Student: One strand of the target carries a tyrosine, with an aromatic ring to pack against and a hydroxyl for hydrogen bonding. The target is a DUF5675 domain-containing protein from Cyclobacteriaceae, possibly just one domain of it.

Its sequence is: MLLHLEREYWPGGTNGTIRIEGYKICHTVERPWNRNSPDSCIPEGIYQLHREYNETWGWHLCIENVSGRGKVRILPDNCSVDREPKIAPVSRLVGEGRGSQSKHAFEKLKEVIYSILDQKEDALLEIRSFPDAALNLVQFERAWMD

The 75-residue starting minibinder is: MTKEEKIKEAEKFYEEFEEAAEEYLKKNGLKSPAVKLIIFILLYLDFVFDDDDDDDDDDDDYSAAAAEAKELFKR

Backbone model:
């Protein structure tokens, strides 16, 4: 089952929205794109989502085998700048790489994806941007985020 | 309002959601039962937690609500 993460790249962070069948699940915040360096958000593409557990974060989500990076986690965080690379669900976007109510967004996203996996289906995340929003070009100088 | 009246009102609330959600899913042509279930769960979570004014804490039990949605969908 395919989910879509549509990104907007900003100097202070990467903002996004996750949808399934056109229905919005949540927004996201990530680190700025930096050519897939260790501190960059991950490359665009299609990734498989997995359940993950540890004592620090409990049950959450991860992506494995990211080119050049290994494992990348989906974890709650309202601000992704200056933090290790992850995909952080948020309920609202409030700035570049900044959002609010990440715990609620994270729990909602996790339950949706875990319910896909419970049906013995793969959960895939396609990460893309539209050309007009990909580099924060001049014709998109206004806040176009919800 | 008595406690019994509040319980009955809550039951009516969930039944109304179930009917509206099934009608919406059918109207929008979602064909796969697996996809329908996932969208039904998403709609239910948004309905129950309604963009709460806030705040909250971890006590909002998304896992329990998702399980409730799954049971409603089986009907």
């Amino acid at each position: 089952m395919l989910l879509h993460l549509e990104r907007e790249y900003w100097p202070g962070g990467t903002n996004g929205t996750i949808r399934i069948e056109g229905y919005k699940i949540c927004h996201t915040v990530e680190r700025p794109w930096n050519r897939n360096s260790p501190d960059s958000c991950i490359p665009e593409g299609i990734y498989q989502l997995h359940r993950e557990y540890n004592e620090t974060w409990g049950w959450h989500l991860c992506i494995e085998n990211v080119s050049g990076r290994g494992k990348v986690r989906i974890l709650p965080d309202n601000c992704s700048v200056d933090r290790e690379p992850k995909i952080a669900p948020v309920s609202r976007l409030v700035g570049e790489g900044r959002g609010s109510q990440s715990k609620h967004a994270f729990e909602k996203l996790k339950e949706v994806i875990y319910s896909i996996l419970d049906q013995k289906e793969d959960a895939l995340l396609e990460i893309r941007s539209f050309p007009d929003a990909a580099l924060n070009l001049v014709q998109f100088e206004r806040a176009w985020m919800d | 309002m008595t406690k019994e009246e509040k319980i009955k009102e809550a039951e009516k609330f969930y039944e109304e959601f179930e009917e509206a959600a099934e009608e919406y899913l059918k109207k929008n042509g979602l064909k796969s039962p697996a996809v329908k279930l996932i969208i039904f769960i998403l709609l239910y979570l948004d309905f129950v937690f309604d963009d709460d004014d806030d705040d909250d804490d971890d006590d909002d039990d998304y896992s329990a609500a998702a399980a409730e949605a799954k049971e409603l969908f089986k009907r």

How do they meet?

Tutor: All structures and outcomes here are computed, and none is measured. That tyrosine is the target's Y23. The binder's second helix lies against it and the target's M1, I25, V112 and I116, while its third helix meets the target's K103, H104, E107 and K108. Mutations are always in the binder, and each design is compared with the baseline, the best so far.

Student: Does V35L with D56N and D60G weaken or strengthen the association?

Tutor: It is predicted to weaken it. L35 adds the target's I20 to its neighbours, but G60 loses the aspartate's hydrogen bond to the target's H104. Position 56 makes no steady contact either way. The lost bond, or a helix loosened by glycine, may be the cost.

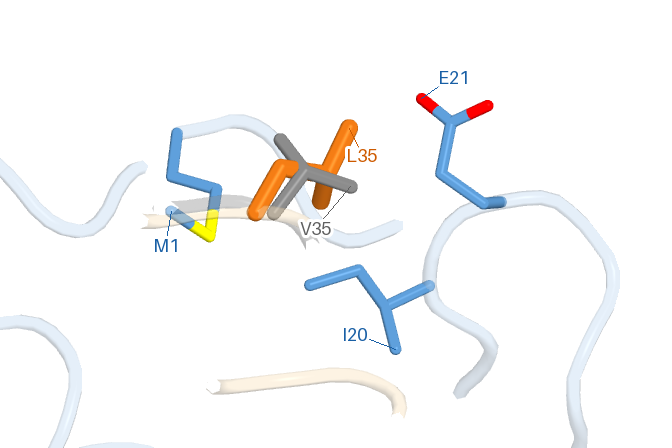
V35L beside the target's M1, I20 and E21, with the old side chain gray, the new one orange and target residues blue. Dashes in these pictures mark polar contacts in a single prediction; only those that persist from model to model count as bonds in the text.

Student: Is binding enhanced by I41L with D58L?

Tutor: Yes, in the prediction, and this becomes the baseline. I41 only grazes the target's S115, whereas L41 packs against its V112, and the binder's A66 now meets the target's E111. Salt bridges from D58 and K70 to the target's K103 and D118 disappear, so better nonpolar packing may outweigh them.

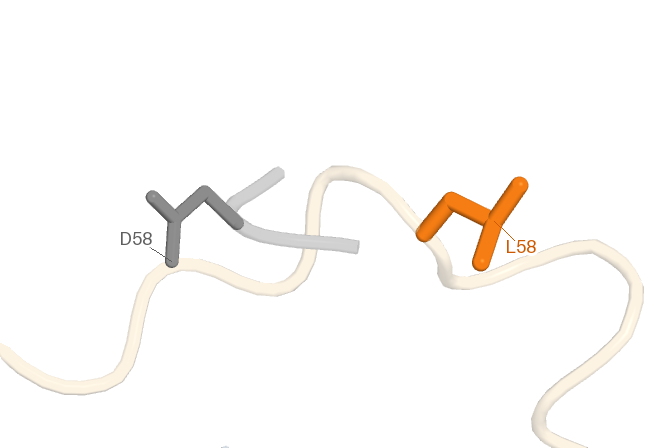
D58L, with the old binder laid onto the new pose and no target residue close enough to draw.

Student: What's the likely effect of F49Y with D51P?

Tutor: Likely a loss in binding. Position 49 has no steady contact before or after. D51 brushes the target's S91, R92 and Q101, and P51 brushes only S91. Small gains and losses elsewhere offer no clear explanation.

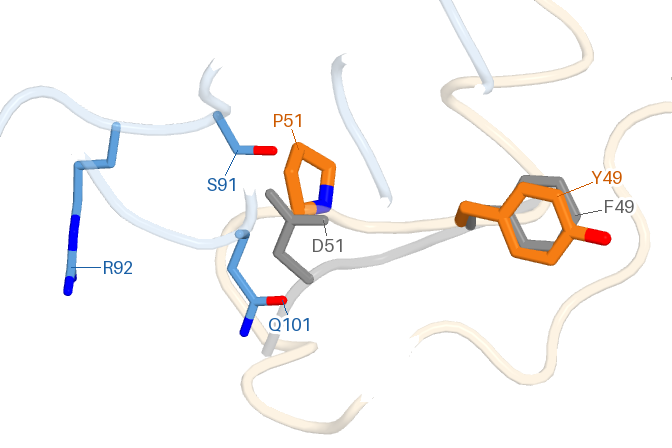
D51P and F49Y near the target's S91, R92 and Q101.

Student: What is predicted for complex formation with L42F, L43E and K70L?

Tutor: It is strongly disfavoured, with no reliable pose. In the baseline, L42 nestles against the target's Y23, I25 and V112, L43 touches Y23, and K70 hydrogen-bonds to the target's S115. Extra bulk, a charge beside the ring or the lost bond could each contribute.

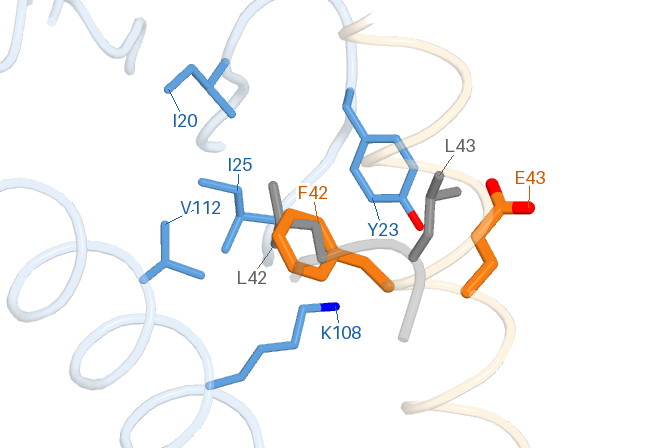
L42F and L43E laid onto the earlier pose, near the target's Y23, I25 and V112.

Student: After L37F and D56E, does binding go down?

Tutor: Yes, it is expected to. L37 rests against the target's Q119, while F37 only skims Q119 and S115, and the binder's K70 loses its bond to S115. E56 stays out of steady contact. The ring may fit this edge less well.

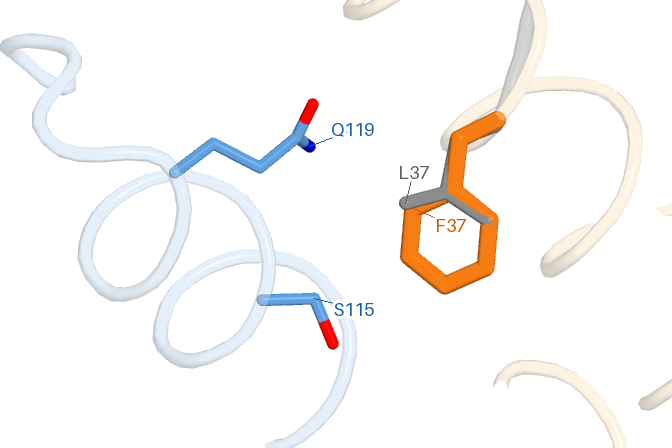
L37F beside the target's S115 and Q119.

Student: Do L30R, I38T and L43Q weaken or strengthen the association?

Tutor: They weaken it greatly in the model, which cannot place the binder with confidence. L30 normally leans on the target's E21, I38 on its M1, S115 and I116, and L43 on its Y23. All turn polar together, probably removing too much hydrophobic surface.

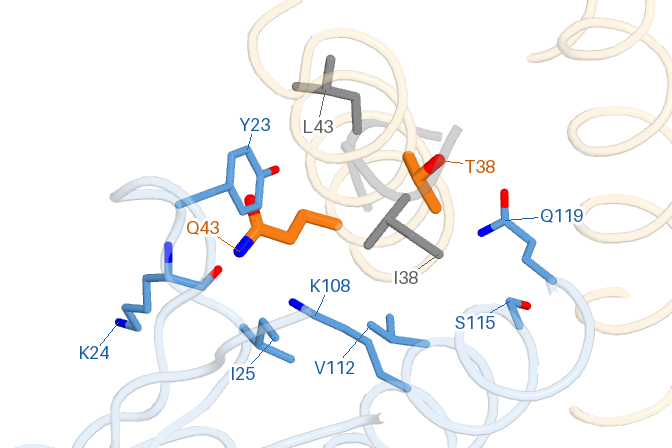
I38T and L43Q laid onto the earlier pose, near the target's Y23, V112 and S115.

Student: Is binding enhanced by I38Q, L43V and Y62H?

Tutor: No, predicted binding is much diminished, and the pose is uncertain. Glutamine brings an amide to I38's largely nonpolar site, and valine shortens the reach toward the target's Y23. Histidine replaces the larger ring lying across the target's H104, E107 and K108. Their effects cannot be separated.

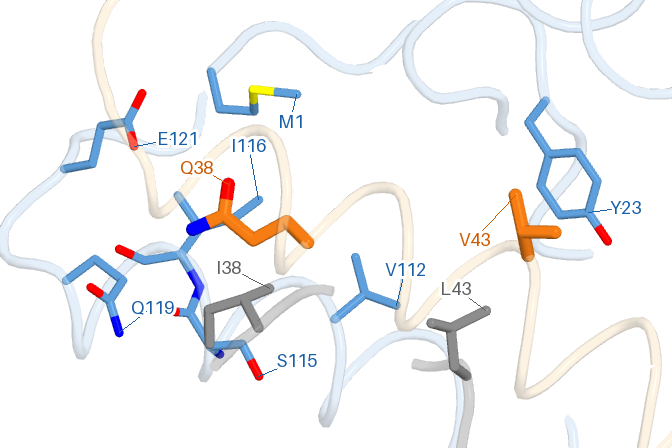
I38Q and L43V near the target's M1, Y23 and I116.

Student: What's the likely effect of K12E, D51P and D56E?

Tutor: Likely a gain, and all three enter the baseline. P51 now packs against the target's S91, Q101 and H104, the binder's L58 reaches the target's K103, and Y62 hydrogen-bonds to H104. Neither E12 nor E56 makes steady contact. Proline may settle the loop, but D51P and D56E each appear in an earlier losing design, so context seems to matter.

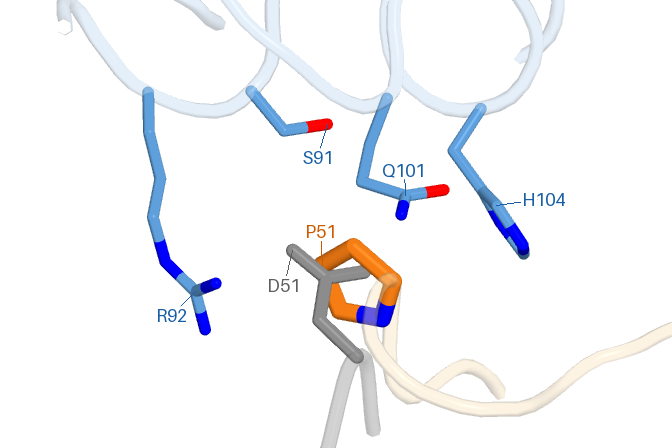
D51P beside the target's S91, R92, Q101 and H104.

Student: How is complex formation predicted to respond to L41I, P51D and L58D?

Tutor: It is strongly disfavoured. These restore starting residues. I41 lets go of the target's V112, D51 just brushes its Q101, and D58 loses the leucine's contact with its K103 and H104. The binder's D52 also loses a salt bridge to the target's R92. Together, the replaced residues appear to supply useful packing.

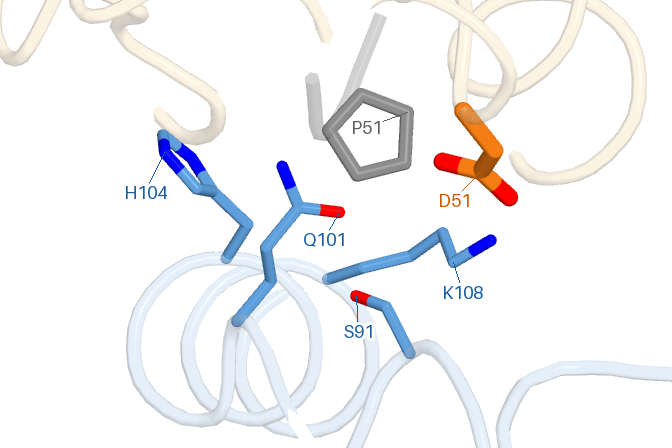
P51D near the target's S91, Q101, H104 and K108.

Student: Does binding drop with N28Q, I39D and L45F?

Tutor: Yes, sharply, by prediction. Q28 loses the asparagine's hydrogen bond to the target's Y23, and D39 loses the isoleucine's packing against that ring and the target's E21, whose charge may repel it. F45 touches the target's E111 as well as K108, apparently without compensating.

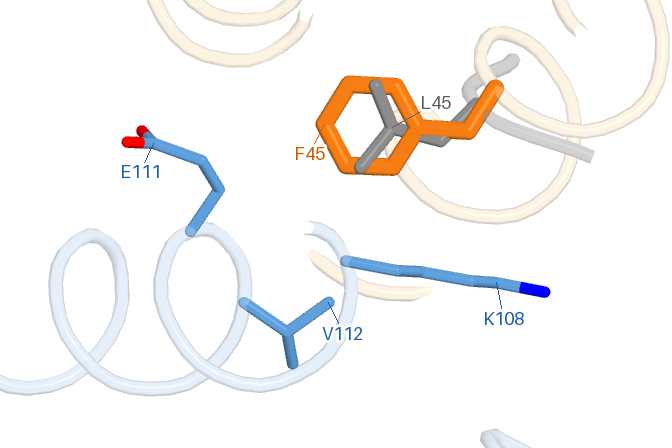
L45F beside the target's K108, E111 and V112.

Student: Do L42Q, P51H and D53S weaken or strengthen the association?

Tutor: The prediction is much weaker, with no dependable pose. Glutamine puts a polar group where L42 meets the target's Y23, I25 and K108, and histidine removes the proline's fit. D53 only grazes the target's H104, so the other two are likelier causes.

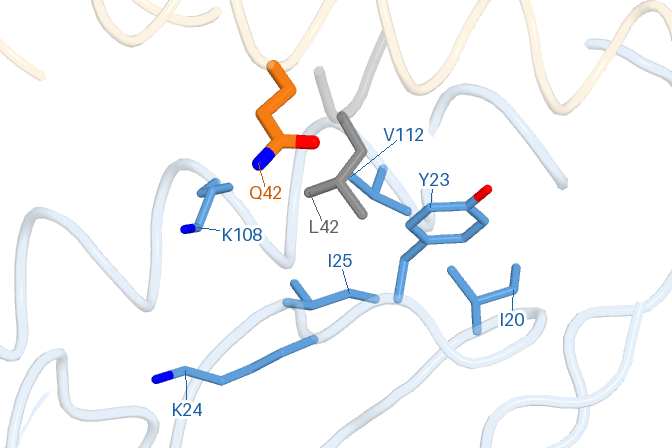
L42Q laid onto the earlier pose, near the target's Y23, I25 and K108.

Student: Is binding enhanced by K31Y with L42F?

Tutor: No, it is predicted to fall steeply, leaving the binder's placement unresolved. K31Y removes a salt bridge to the target's E21. Both designs with F42 lose their pose, which suggests too little room for a ring beside the target's Y23 and I25, though neither isolates it.

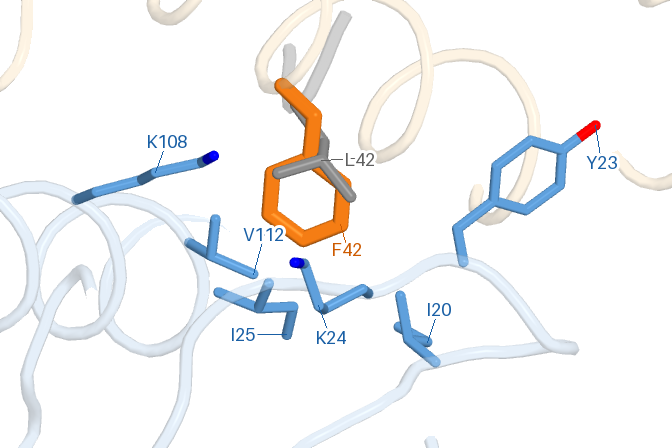
L42F among the target's I20, Y23, I25 and V112.

Student: What's the likely effect of I38S with K70E?

Tutor: Likely a large loss, with no convincing complex. Serine is too small to cover the target's M1 and I116 as isoleucine does. Glutamate replaces the lysine bonded to the target's S115 and puts negative charge near its D118. Either could hurt.

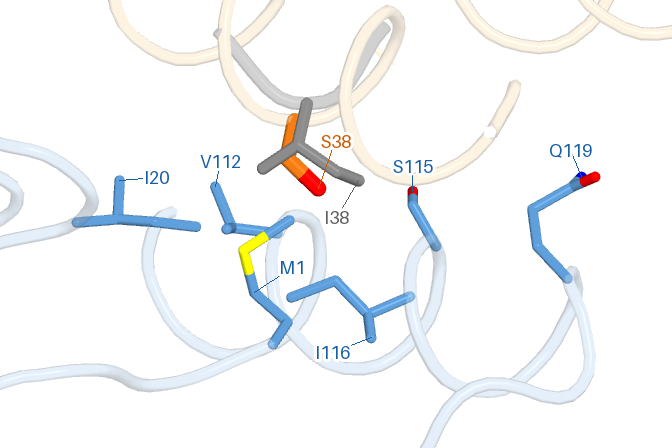
I38S near the target's M1, S115 and I116.

Student: What is the prediction for complex formation with N28Y, I39A and D50L?

Tutor: It is heavily disfavoured, and no trustworthy pose emerges. N28 and I39 both hold the target's Y23 in the baseline, while D50 hardly reaches its H104. Swapping the amide for a bulky ring and trimming the isoleucine plausibly undoes that grip.

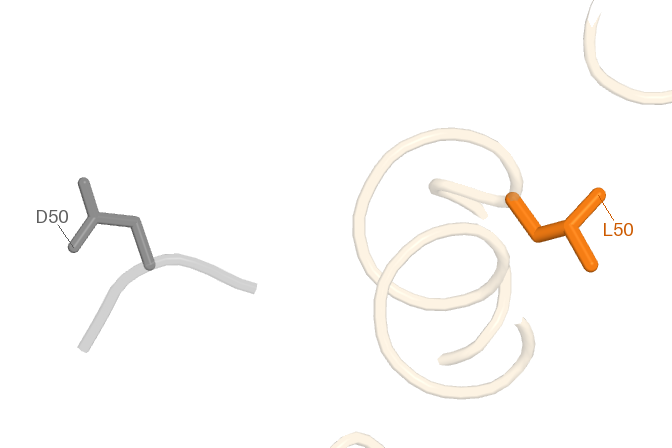
D50L laid onto the earlier pose, with no target residue close enough to draw.

Student: With I38R, D59A and Y62G, does binding go down?

Tutor: Yes, far down in the model, with no settled pose. Arginine brings a long, charged side chain to the target's M1 and I116. Glycine removes Y62's packing and its hydrogen bond to the target's H104. D59 merely brushes the target's E107, so it is a weaker suspect.

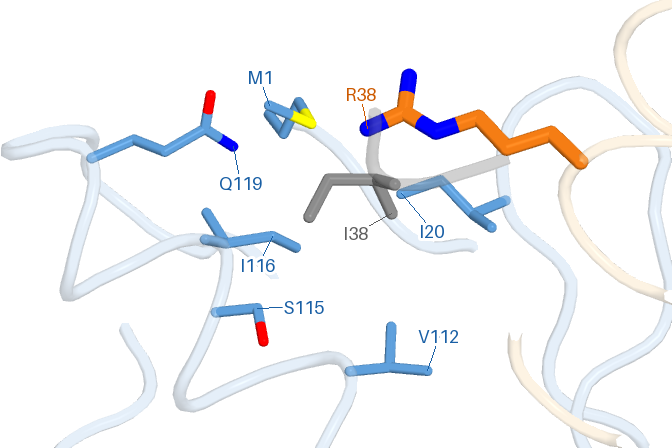
I38R laid onto the earlier pose, near the target's M1, S115 and I116.

Student: Do L37E, P51N and A66F weaken or strengthen the association?

Tutor: They are computed to weaken it greatly. E37 hydrogen-bonds to the target's Q119, and F66 touches its S115 as well as E111. But N51 loses the proline's packing, and the binder's D52, L58 and K70 lose contacts with the target's R92, K103 and S115 respectively. The new contacts seem a poor trade.

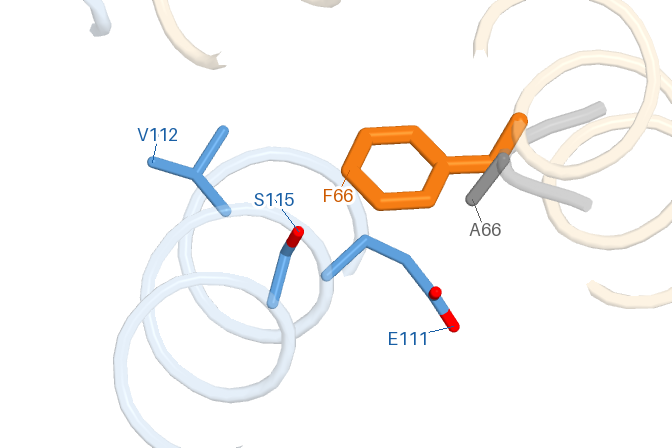
A66F beside the target's E111, V112 and S115.

Student: Is binding enhanced by F13N, A34S and D59A?

Tutor: Yes, greatly in the prediction, making this the baseline. S34 hydrogen-bonds to the target's E121, in place of A34's backbone bond to its Q119. The binder's Y24 gains bonds to the backbone of the target's E21 and Y23, and I38 reaches the target's I20. N13 makes no steady contact, and A59 still only grazes the target's E107, though removing an acid there may ease repulsion. No mutation can take sole credit.

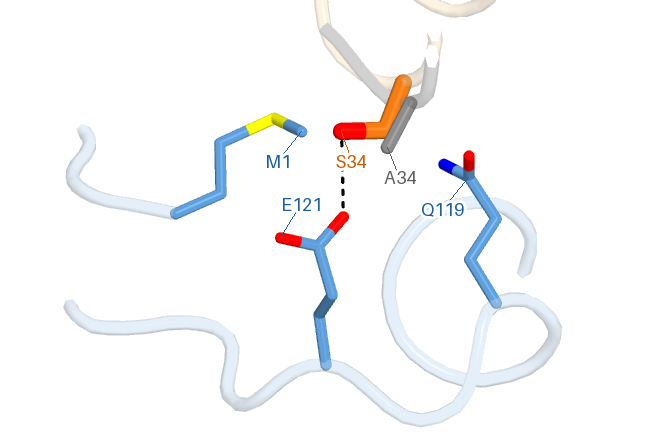
A34S near the target's M1, Q119 and E121.

Student: What's the likely effect of L37F, L42I and L43I?

Tutor: Likely no real change, so the baseline stays. I42 keeps the target's Y23 and I25 but loses K108 and V112. I43 only brushes Y23, F37 again skims the target's S115 and Q119, and the binder's D46 and K70 lose polar bonds. The contacts don't explain the tie, but similarly sized aliphatic residues seem tolerable at 42 and 43.

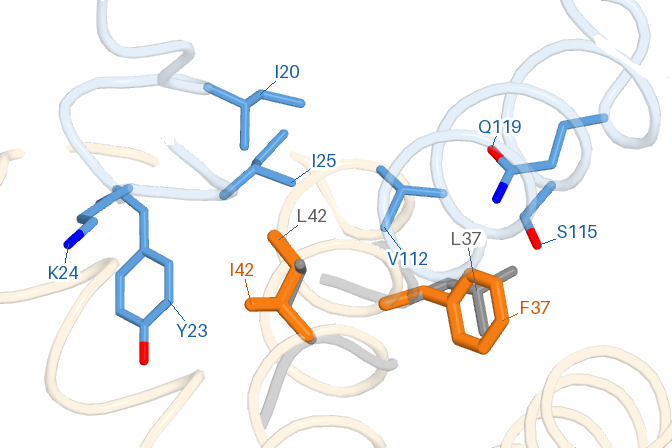
L42I and L37F near the target's Y23, I25, S115 and Q119.

Student: What is predicted for complex formation with L43N and D46Q?

Tutor: It is strongly disfavoured, without a credible pose. Asparagine replaces a nonpolar neighbour of the target's Y23. D46 hydrogen-bonds to that tyrosine and forms a salt bridge with the target's K108, which neutral glutamine cannot do. Both changes may contribute.

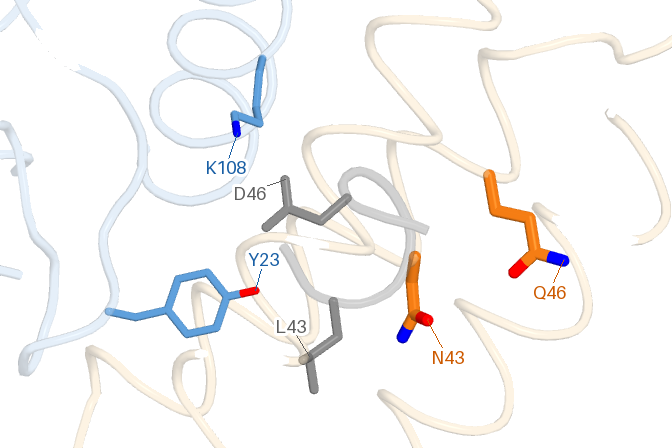
D46Q and L43N laid onto the earlier pose, beside the target's Y23 and K108.

Student: Which design is best overall?

Tutor: The one carrying K12E, F13N, A34S, I41L, D51P, D56E, D58L and D59A. It is predicted to bind far better than the start, with a confidently modelled interface.

Its sequence is: MTKEEKIKEAEENYEEFEEAAEEYLKKNGLKSPSVKLIIFLLLYLDFVFDPDDDDEDLADDYSAAAAEAKELFKR

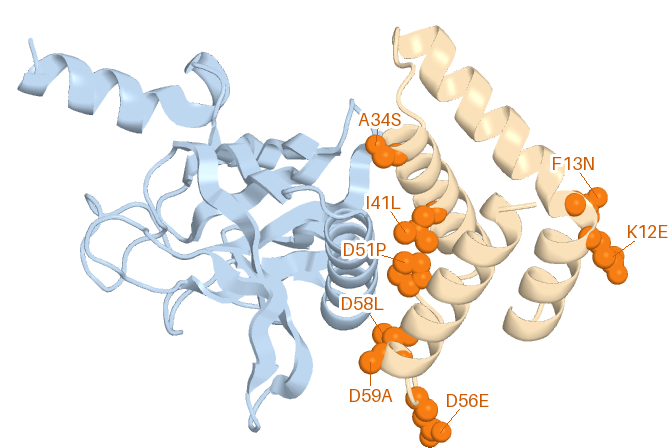
The final complex, with the target pale blue, the binder pale orange and side chains that differ from the start as orange spheres.

Student: What does this target want from a binder?

Tutor: The predictions favour an aliphatic face on the second helix: I38 against the target's M1, I20 and I116, L41 against its V112, and I39, L42 and L43 around its Y23. At the rim they favour polar partners, with the binder's Y24 bonding to the target's backbone, S34 to its E121, D46 to its Y23 and K108, and K70 to its S115 and D118. Around the target's H104, they favour packing from the binder's P51, L58 and Y62, with D52 pairing with the target's R92 nearby.

Since mutations always come in groups, each preference is an inference. The predictions argue against polar or charged residues at binder positions 38, 39, 42 and 43, a bulky ring at 42, shrinking I39 or Y62, and removing D46's charge.